# Fitting an antibody Fv to a gene transfer agent protein

An arginine stands out in this site on a gene transfer agent protein from Sphingomonas. It lies at the end of a strand, where it offers an antibody both its backbone and its long, charged side chain. The structures and binding changes described here all come from computation, and none has been measured.

The target sequence: MATSAKEAVEAAIYEALSSSVTVARVYQDVPEDAPYPLVIIGDMSSARLPGKEPSRDRIVTVHIITLVEASERAPLLALLAQVDAALDGETLHQPGWTIVGAFENDDAVLGDDGDYSGVSIFSFVALEG

The starting Fv: VH: QVQLVQSGAEVKKPGSSVKVSCKASGYILILTSNHWVRQAPGQGLEWMGIIIPAFGLAYYNQRFKGRVTITADESTSTAYMELSSLRSEDTAVYYCAREDPYHFNLDYWGQGTLVTVSS VL: DIVMTQTPLSLSVTPGQPASISCRSSQSLEDGYGNNNLHWYLQKPGQSPQLLIYKASNRASGVPDRFSGSGSGTDFTLKISRVEAEDVGVYYCMQSEDVARTFGQGTKLEIK

Backbone model:
């Protein structure tokens, strides 16, 4: 299976989060009525890195969205810490890819519906080979 | 209150080197990518290179590779650009800039450092 | 390197009139995630460049709504609906589709 950097990074993140986040389900595509709490692998963007020609190496920015039920901040902050521990500074592997993650930023927001959400931003260097 | 403060203007002779500093405040330097861009008098902006401290990576504009070294010092929150084997055409204002962690644009810029290369 | 070409290189505008600047890239700036990695900057006389528009169409914080960006792929436009005296300076596009950034040549805007 010849995967893209996009496919490899998303799969690596899913596996790392599924292993480390014990109190929430991790989704790439969120089912209708998914039970809380949950973690969503969200928006991505990328830039090309030099490498062997043609280079498929990328730096990728990923939004990780965390949702918890209710108005309490403590469960959200605990979930954000699990996400950070799973991804920051970690070397992740996929067939044909080595992926290194780094934390960029996070934020916690109380939504209009009274539920807390978080957004964590991570960068990944995805190297084919 | 992100701020980038660069070292002062320099006058250099051809063949020497210059090292420009860029002190970052209001964010954590090693969590972001930092760029250097120069502008010769009356000319446009020219990208020189990037350091990505979290991954230990640096990339340079190929017309400068071999003469440019970009570094970052976490303990002082300071990035550096060193340009060696200076020539008169290296006379320019040198800017450091922070990469937006969300969007890859350059959202905050230093005030610029004039480097004059003359005999 | 991705080559960025701006047109025009210079324009002179009567205050209150619109202005339009084109930026074309030698390669697509779409990143496979739906982003257009094209940004616009203004350098006012004697100042550092400042961000106006990011990812083709998003205004940076504090930028007046008379500035707008559009386009995708290889063809991008910056528009100023009514030029004011404070808009004088040189406008640059920049691509971030490659880690090695490149700028357009610049478009100098002057008031008639």
């Amino acid at each position: 299976m010849a995967t893209s950097a996009k496919e490899a990074v998303e799969a690596a993140i899913y596996e790392a989060l599924s292993s480390s986040v014990t109190v929430a389900r991790v989704y790439q595509d969120v089912p209708e009525d998914a039970p809380y709490p949950l973690v969503i692998i969200g928006d991505m963007s990328s830039a090309r890195l030099p490498g062997k020609e043609p280079s498929r190496d990328r730096i990728v920015t990923v939004h990780i969205i965390t949702l918890v039920e209710a108005s309490e901040r403590a469960p959200l902050l605990a979930l954000l810490a699990q996400v950070d521990a799973a991804l920051d500074g970690e070397t992740l592997h996929q067939p044909g890819w080595t992926i290194v993650g780094a934390f960029e930023n996070d934020d916690a927001v109380l939504g209009d519906d009274g539920d807390y959400s978080g957004v964590s931003i991570f960068s990944f260097v995805a190297l084919e080979g | 209150q992100v701020q980038l403060v660069q070292s002062g203007a320099e006058v250099k002779k051809p063949g020497s080197s210059v090292k420009v500093s860029c002190k970052a405040s209001g964010y954590i330097l090693i969590l972001t990518s930092n760029h250097w861009v120069r502008q010769a008098p009356g000319q446009g902006l020219e990208w020189m290179g990037i350091i990505i401290p979290a991954f230990g990576l640096a990339y340079y504009n190929q017309r400068f590779k071999g003469r440019v070294t970009i570094t970052a010092d976490e303990s002082t929150s300071t990035a550096y650009m060193e340009l060696s084997s200076l020539r008169s055409e290296d006379t320019a204002v040198y800017y450091c800039a922070r990469e937006d962690p969300y969007h890859f644009n350059l959202d905050y810029w230093g005030q610029g450092t004039l480097v004059t290369v003359s005999s | 390197d991705i080559v960025m070409t701006q047109t025009p290189l210079s324009l002179s505008v009567t205050p209150g009139q619109p202005a339009s600047i084109s930026c074309r890239s030698s390669q697509s700036l779409e990143d496979g995630y739906g982003n257009n990695n094209l940004h616009w900057y203004l350098q006012k006389p004697g100042q550092s460049p400042q961000l106006l528009i990011y990812k083709a169409s998003n205004r940076a914080s504090g930028v007046p709504d008379r500035f707008s960006g559009s386009g995708s792929g290889t063809d991008f436009t910056l528009k100023i609906s009514r030029v004011e005296a404070e808009d004088v300076g040189v406008y640059y596009c920049m691509q971030s589709e490659d880690v090695a950034r490149t700028f357009g040549q610049g478009t100098k805007l002057e008031i008639k």

Numbering runs sequentially along each chain and follows no antibody scheme. Binder residues carry VH or VL, while unprefixed residues, such as that arginine, R48, belong to the target. Each mutant is made from the baseline, the best design so far, and compared with it.

## Along the D43–R48 strand

Is the Fv predicted to be a worse binder after VL Y33N? Yes, far worse. In the baseline, this CDR-L1 tyrosine lies against K6 on a helix and M44, S45, S46 and V60 on the strands. With asparagine, the Fv cannot be placed reliably on the target. A small polar amide probably cannot fill the space that the ring spans, so tyrosine stays.

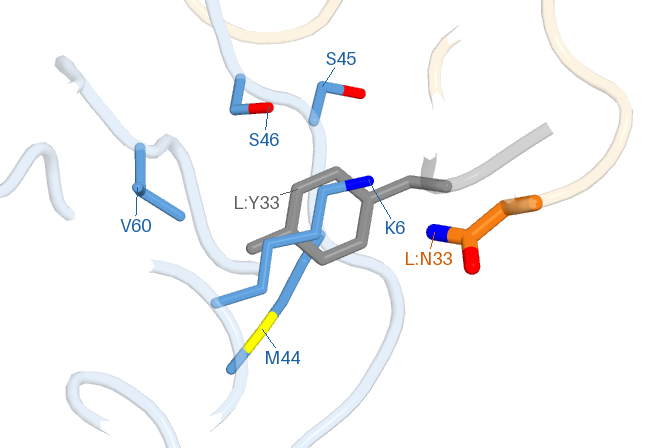
VL Y33N is shown with the old side chain in gray, the new one in orange, and target K6, M44, S45, S46 and V60 in blue. In every panel, a dashed line is a polar contact in that particular model; the text counts only contacts that most of the models share.

Assume VH Y102F is introduced: is binding predicted to drop? No, it is predicted to rise. The tyrosine in CDR-H3 hydrogen-bonds to N105 and touches I121. Phenylalanine instead settles against D43, M44, T61, V62 and H63, and its backbone bonds to S45. Losing the hydroxyl seems to free the ring to take a snugger seat. This mutant becomes the baseline.

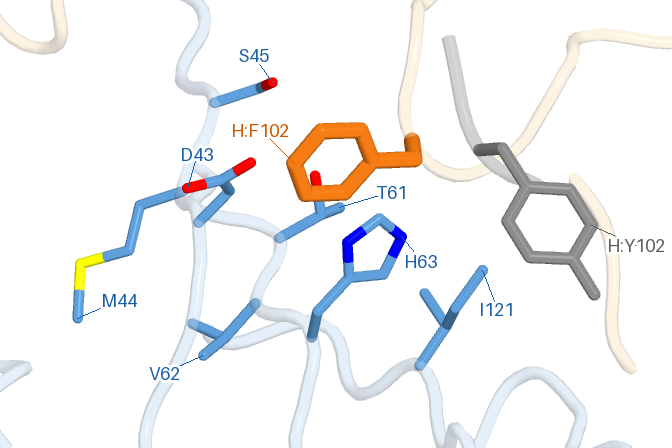
VH Y102F appears with target D43, M44, S45, T61, V62, H63 and I121.

Does VL S96Y undermine what the baseline does well? Yes, predicted binding falls sharply. The serine in CDR-L3 only grazes A47, and the tyrosine mutant has no dependable bound arrangement. A likely reason is that there is no room here for a large ring. Serine is kept.

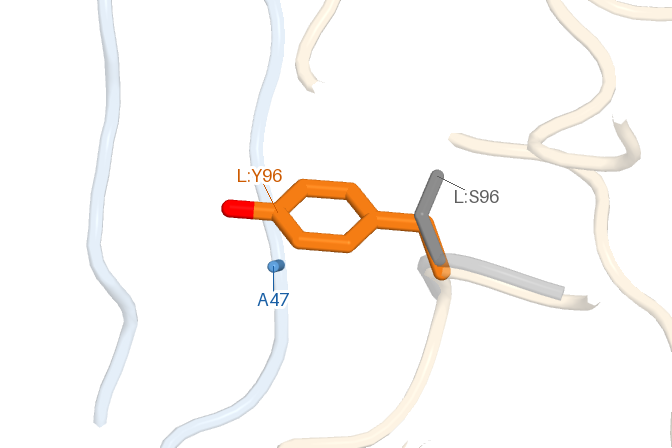
VL S96Y is laid onto the baseline's pose beside target A47.

Is the Fv a worse binder after VH F104T? Yes, it is modelled as much worse. This CDR-H3 phenylalanine covers S45, S46, A47 and T61, reaching from one strand to another. With threonine, no convincing complex emerges. The short, partly polar side chain presumably leaves that surface uncovered, and the swap is dropped.

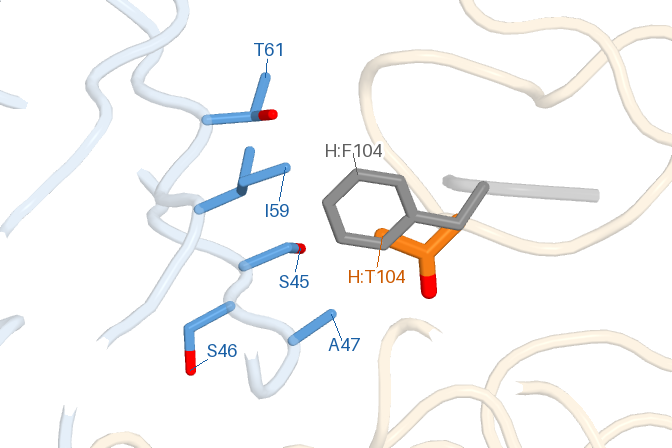
VH F104T is drawn with target S45, S46, A47, I59 and T61.

Suppose the swap is VH F104L instead: is binding expected to fall? Yes, it is expected to fall steeply. Of the ring's partners, leucine keeps only S45. Elsewhere, VH F102 loses V62, and VL D31 gives up its hydrogen bonds with S46 while gaining a salt bridge to K6. Hydrophobicity alone appears insufficient, and the broad, flat ring may also help position the neighboring loops. Phenylalanine stays.

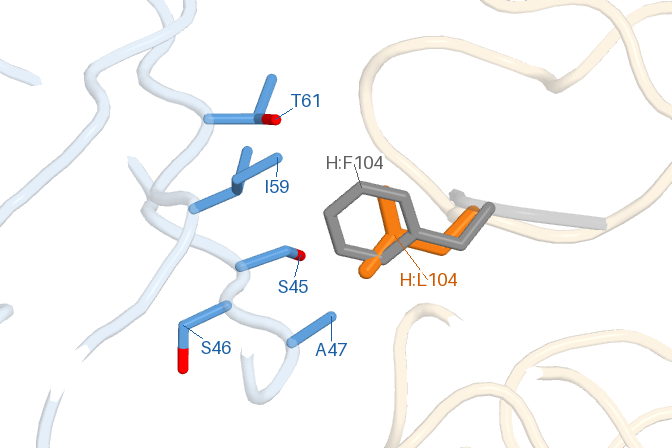
VH F104L is shown near target S45, S46, A47, I59 and T61.

Does VH F102T weaken the baseline's hold on the target? Yes, the predicted hold is weaker. The ring's spread over D43, M44, T61, V62 and H63 shrinks to a contact with H63, and the backbone bond to S45 disappears. VH F104 also loses T61. This suggests that the position rewards a large nonpolar surface, which threonine cannot supply. The baseline is unchanged.

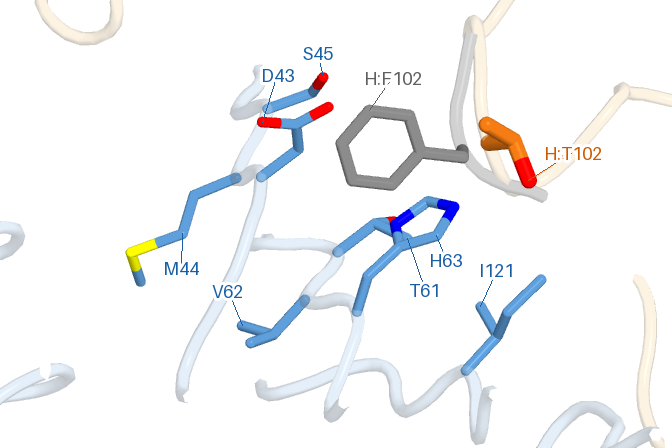
VH F102T appears among target D43, M44, S45, T61, V62, H63 and I121.

## Across the strands and around R48

Is the Fv predicted to bind worse after VH F55M? Yes, far worse. This CDR-H2 phenylalanine rests on a largely nonpolar patch formed by V100, G101, A102, S123, F124 and V125. The methionine mutant finds no trustworthy placement. The small G101 and A102 plausibly leave a shallow platform that suits a rigid ring better than a flexible chain. The swap is set aside.

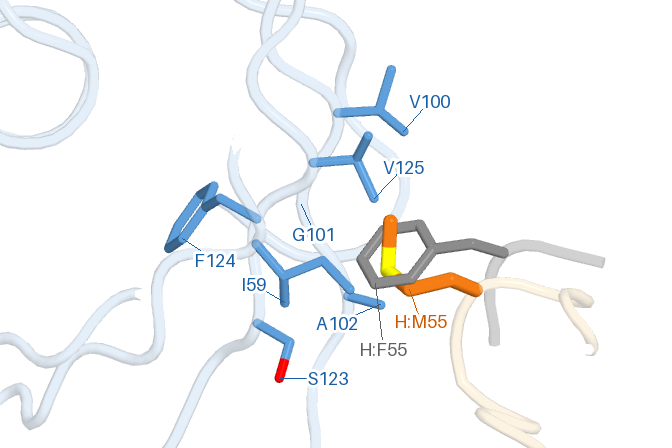
VH F55M is drawn with target I59, V100, G101, A102, S123, F124 and V125.

If VL E97D is introduced, is binding predicted to drop? No, it is predicted to stay about level. The glutamate in CDR-L3 holds R48 through both a backbone-to-backbone hydrogen bond and a salt bridge. The shorter aspartate keeps only the backbone bond. VL Q27 also loses its bond to R48, while VL D98 comes into contact with it. Backbone pairing may matter more here than which side chain meets the arginine. With no clear gain, glutamate remains.

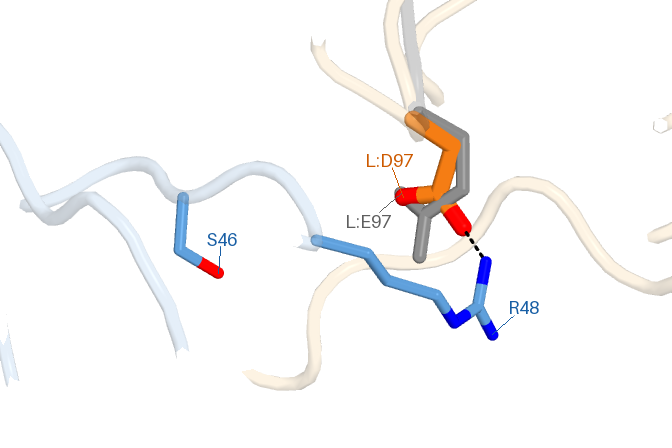
VL E97D is shown beside target S46 and R48.

Does VH F55T undercut the baseline? Yes, severely, according to the prediction. The ring's fit over V100 to A102 and S123 to V125 gives way to a complex too uncertain to interpret. Threonine is probably too small to cover the patch, and its hydroxyl offers little to such nonpolar surroundings. Phenylalanine is retained.

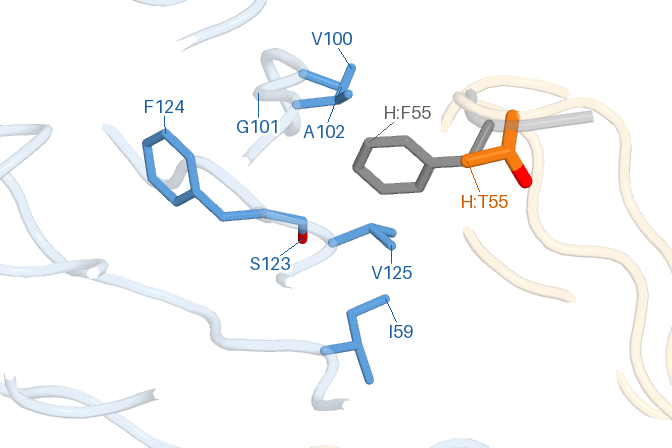
VH F55T is laid onto the baseline's pose with target I59, V100 to A102 and S123 to V125.

Does VH F104R make a poorer binder than the baseline? Yes, computed binding is far poorer. Arginine hydrogen-bonds to T61 but gives up the ring's contact with S45, S46 and A47. VL D31 again trades its S46 bonds for a salt bridge to K6, and the backbone of VL G32 lets go of K6. Threonine, leucine and arginine all fare badly here, which points to a need for aromatic shape. The baseline stands.

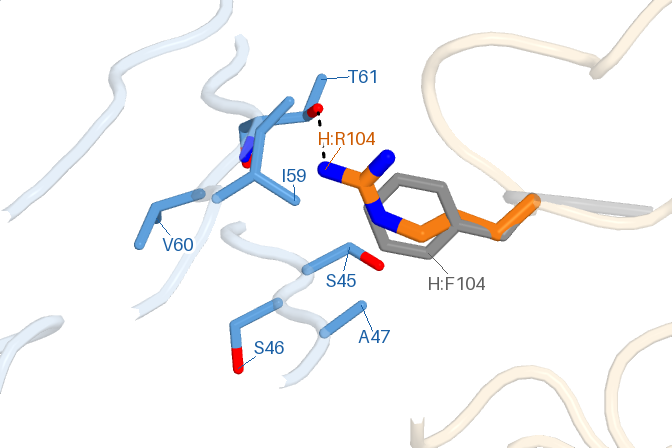
VH F104R appears with target S45, S46, A47, I59, V60 and T61.

## CDR-H1 and CDR-L1

Assume VH L31R is made: is binding expected to drop? No, it is expected to rise. Leucine and arginine both lean on F103 from CDR-H1, and the only other change is that VL V99 loses contact with P50. These contacts do not explain the gain. Attraction to the nearby acidic E104 is possible, though no salt bridge appears. The swap joins VH Y102F in the baseline.

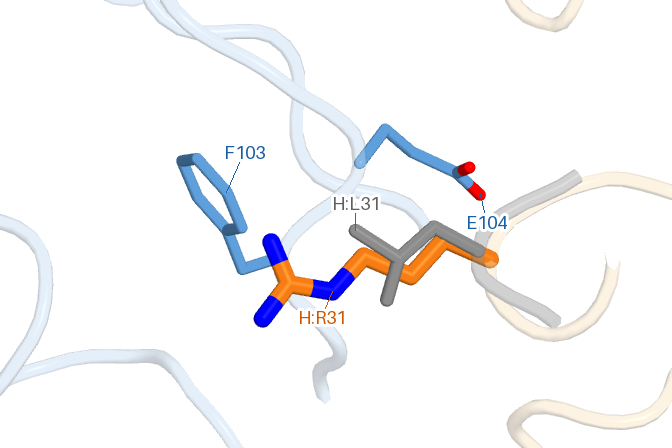
VH L31R is drawn beside target F103 and E104.

Does VL G32D undermine the baseline's strengths? No, it is predicted to build on them. The glycine in CDR-L1 offers only a backbone hydrogen bond to K6. Aspartate lies against R58 and forms a salt bridge with it, while its backbone takes over the bond to S46 from the backbone of VL D31. VL D31 now rests against S46, and VH F102 loses its backbone bond to S45. The new charge pair likely outweighs the losses, and the swap is carried forward.

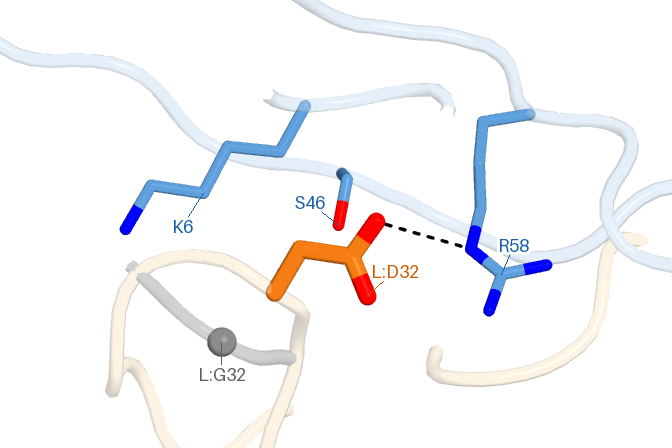
VL G32D is shown with target K6, S46 and R58.

Is the Fv a worse binder after VL N35V? Yes, it is predicted to bind worse. This CDR-L1 asparagine hydrogen-bonds to the backbone of M44, whereas valine makes no lasting contact. CDR-H3 shifts too: VH P101 replaces VH F102 in bonding to T61, VH F102 regains its S45 bond but loses I121, and VH F104 loses I59. VL D31 gains a salt bridge to K6. The likeliest cost is that valine has no polar group to offer the target's backbone. Asparagine stays.

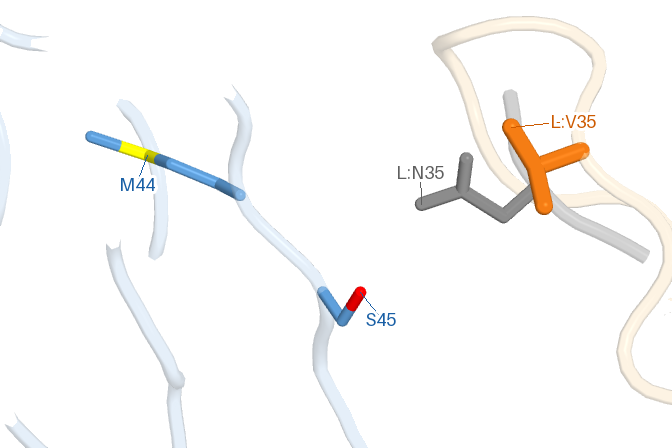
VL N35V appears next to target M44 and S45.

With VH R31D in place, is binding predicted to decline? Yes, it is. Arginine's contact with F103 is lost, and aspartate merely brushes E104. The return of the VH F102 backbone bond to S45 and of the VL V99 contact with P50 does not compensate. Aspartate may be too short to cover F103, and E104 may repel it, but this swap cannot separate length from charge. Arginine is kept.

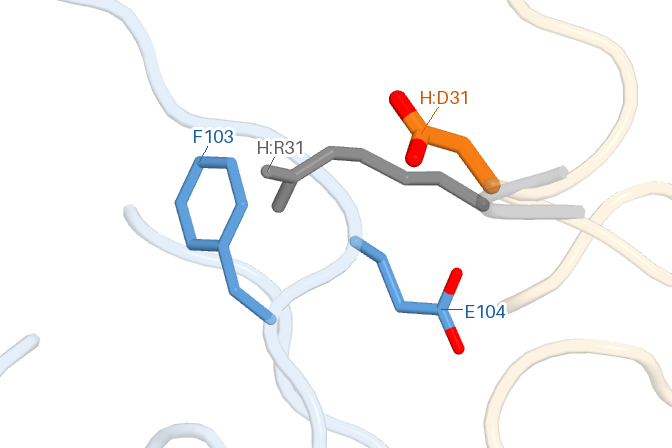
VH R31D is drawn near target F103 and E104.

Does VH N34M erode what the baseline achieves? No, its predicted binding keeps pace. Neither asparagine nor methionine at this CDR-H1 position touches the target consistently, which probably explains why so large a change in polarity has so little effect. The swap is not adopted.

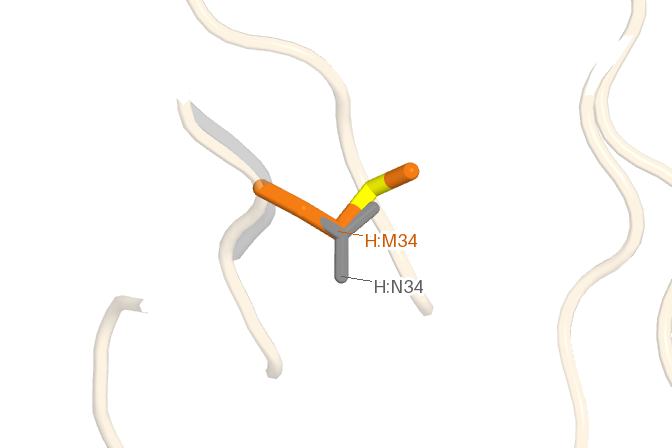
VH N34M is shown with no target residue close enough to be drawn.

## The A102 patch and the surface beside K6

Is the Fv modelled as a worse binder after VH F55L? Yes, it is. Leucine still reaches A102 and V125 but loses V100, G101, S123 and F124. VH F102 also loses its side-chain contacts with S45 and I121, and its backbone bond moves from T61 to S45. Leucine seems to provide only part of the ring's coverage. Its penalty is milder than those of methionine and threonine, although they are judged against an earlier baseline. Phenylalanine remains.

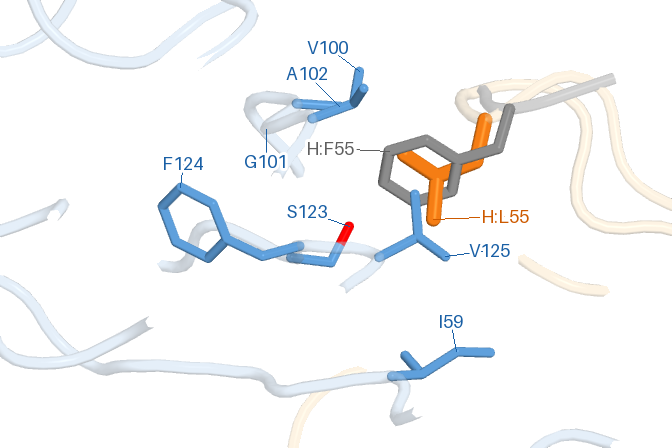
VH F55L appears with target I59, V100, G101, A102, S123, F124 and V125.

Assume VL Y33F is introduced: is binding predicted to drop? No, it is predicted to stay about the same. Phenylalanine meets K6, M44, S45, S46 and V60 just as tyrosine does, and VL D32 gains a hydrogen bond to S46. Set beside the asparagine mutant, this suggests that the ring does the work and the hydroxyl is dispensable. The baseline keeps tyrosine.

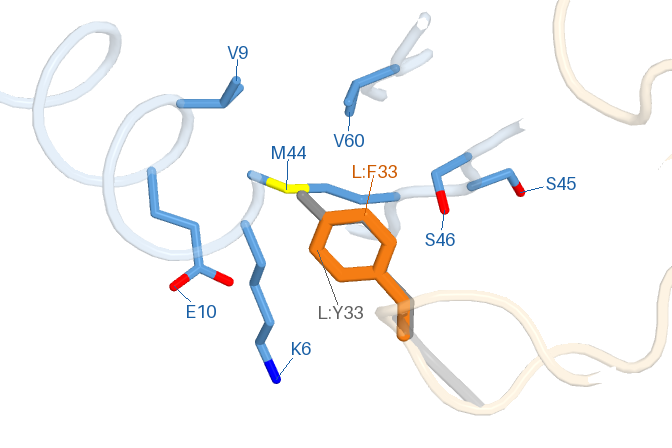
VL Y33F is drawn with target K6, V9, E10, M44, S45, S46 and V60.

## The whole interface

The best design of the series carries VH L31R, VH Y102F and VL G32D, and it is predicted to bind far better than the starting Fv. Its interface is modelled with confidence.

Its sequence: VH: QVQLVQSGAEVKKPGSSVKVSCKASGYILIRTSNHWVRQAPGQGLEWMGIIIPAFGLAYYNQRFKGRVTITADESTSTAYMELSSLRSEDTAVYYCAREDPFHFNLDYWGQGTLVTVSS VL: DIVMTQTPLSLSVTPGQPASISCRSSQSLEDDYGNNNLHWYLQKPGQSPQLLIYKASNRASGVPDRFSGSGSGTDFTLKISRVEAEDVGVYYCMQSEDVARTFGQGTKLEIK

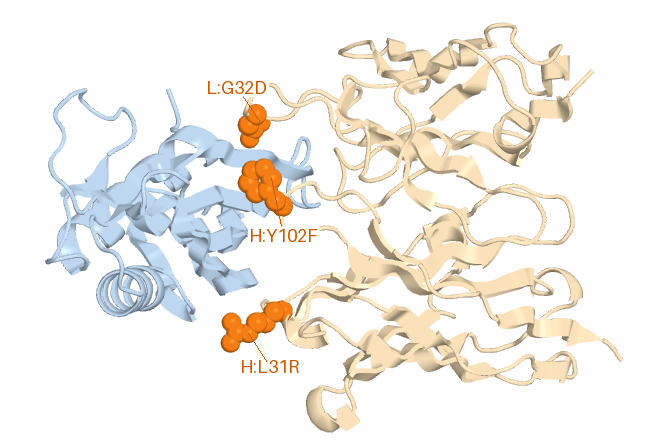
The whole final complex shows the target in pale blue and the binder in pale orange, with side chains that differ from the start as orange spheres.

The predictions favor a binder that lays aromatic rings across this target's strands. Phenylalanine is the best residue tried at VH 55, over the patch around A102 and V125, at VH 102, between D43 and H63, and at VH 104, over S45 to A47, I59 and T61. At VL 33, beside K6 and V60, tyrosine and phenylalanine serve about equally.

Around the rings, the predictions favor polar side chains matched to particular partners: aspartate at VL 32 for R58, asparagine at VL 35 for the backbone of M44, and a long arginine at VH 31 against F103. VL D31 and VL N37 bond to the backbone of S46, and VL E97 and VL V99 pair their backbones with that of R48, although no swap isolates the worth of these bonds. VL 97 accepts either acid, and VH 34 tolerates methionine.

The predictions argue against replacing the rings with small, aliphatic or charged side chains, placing a bulky ring at VL 96, putting an acid at VH 31 near E104, and removing the hydrogen-bonding group at VL 35.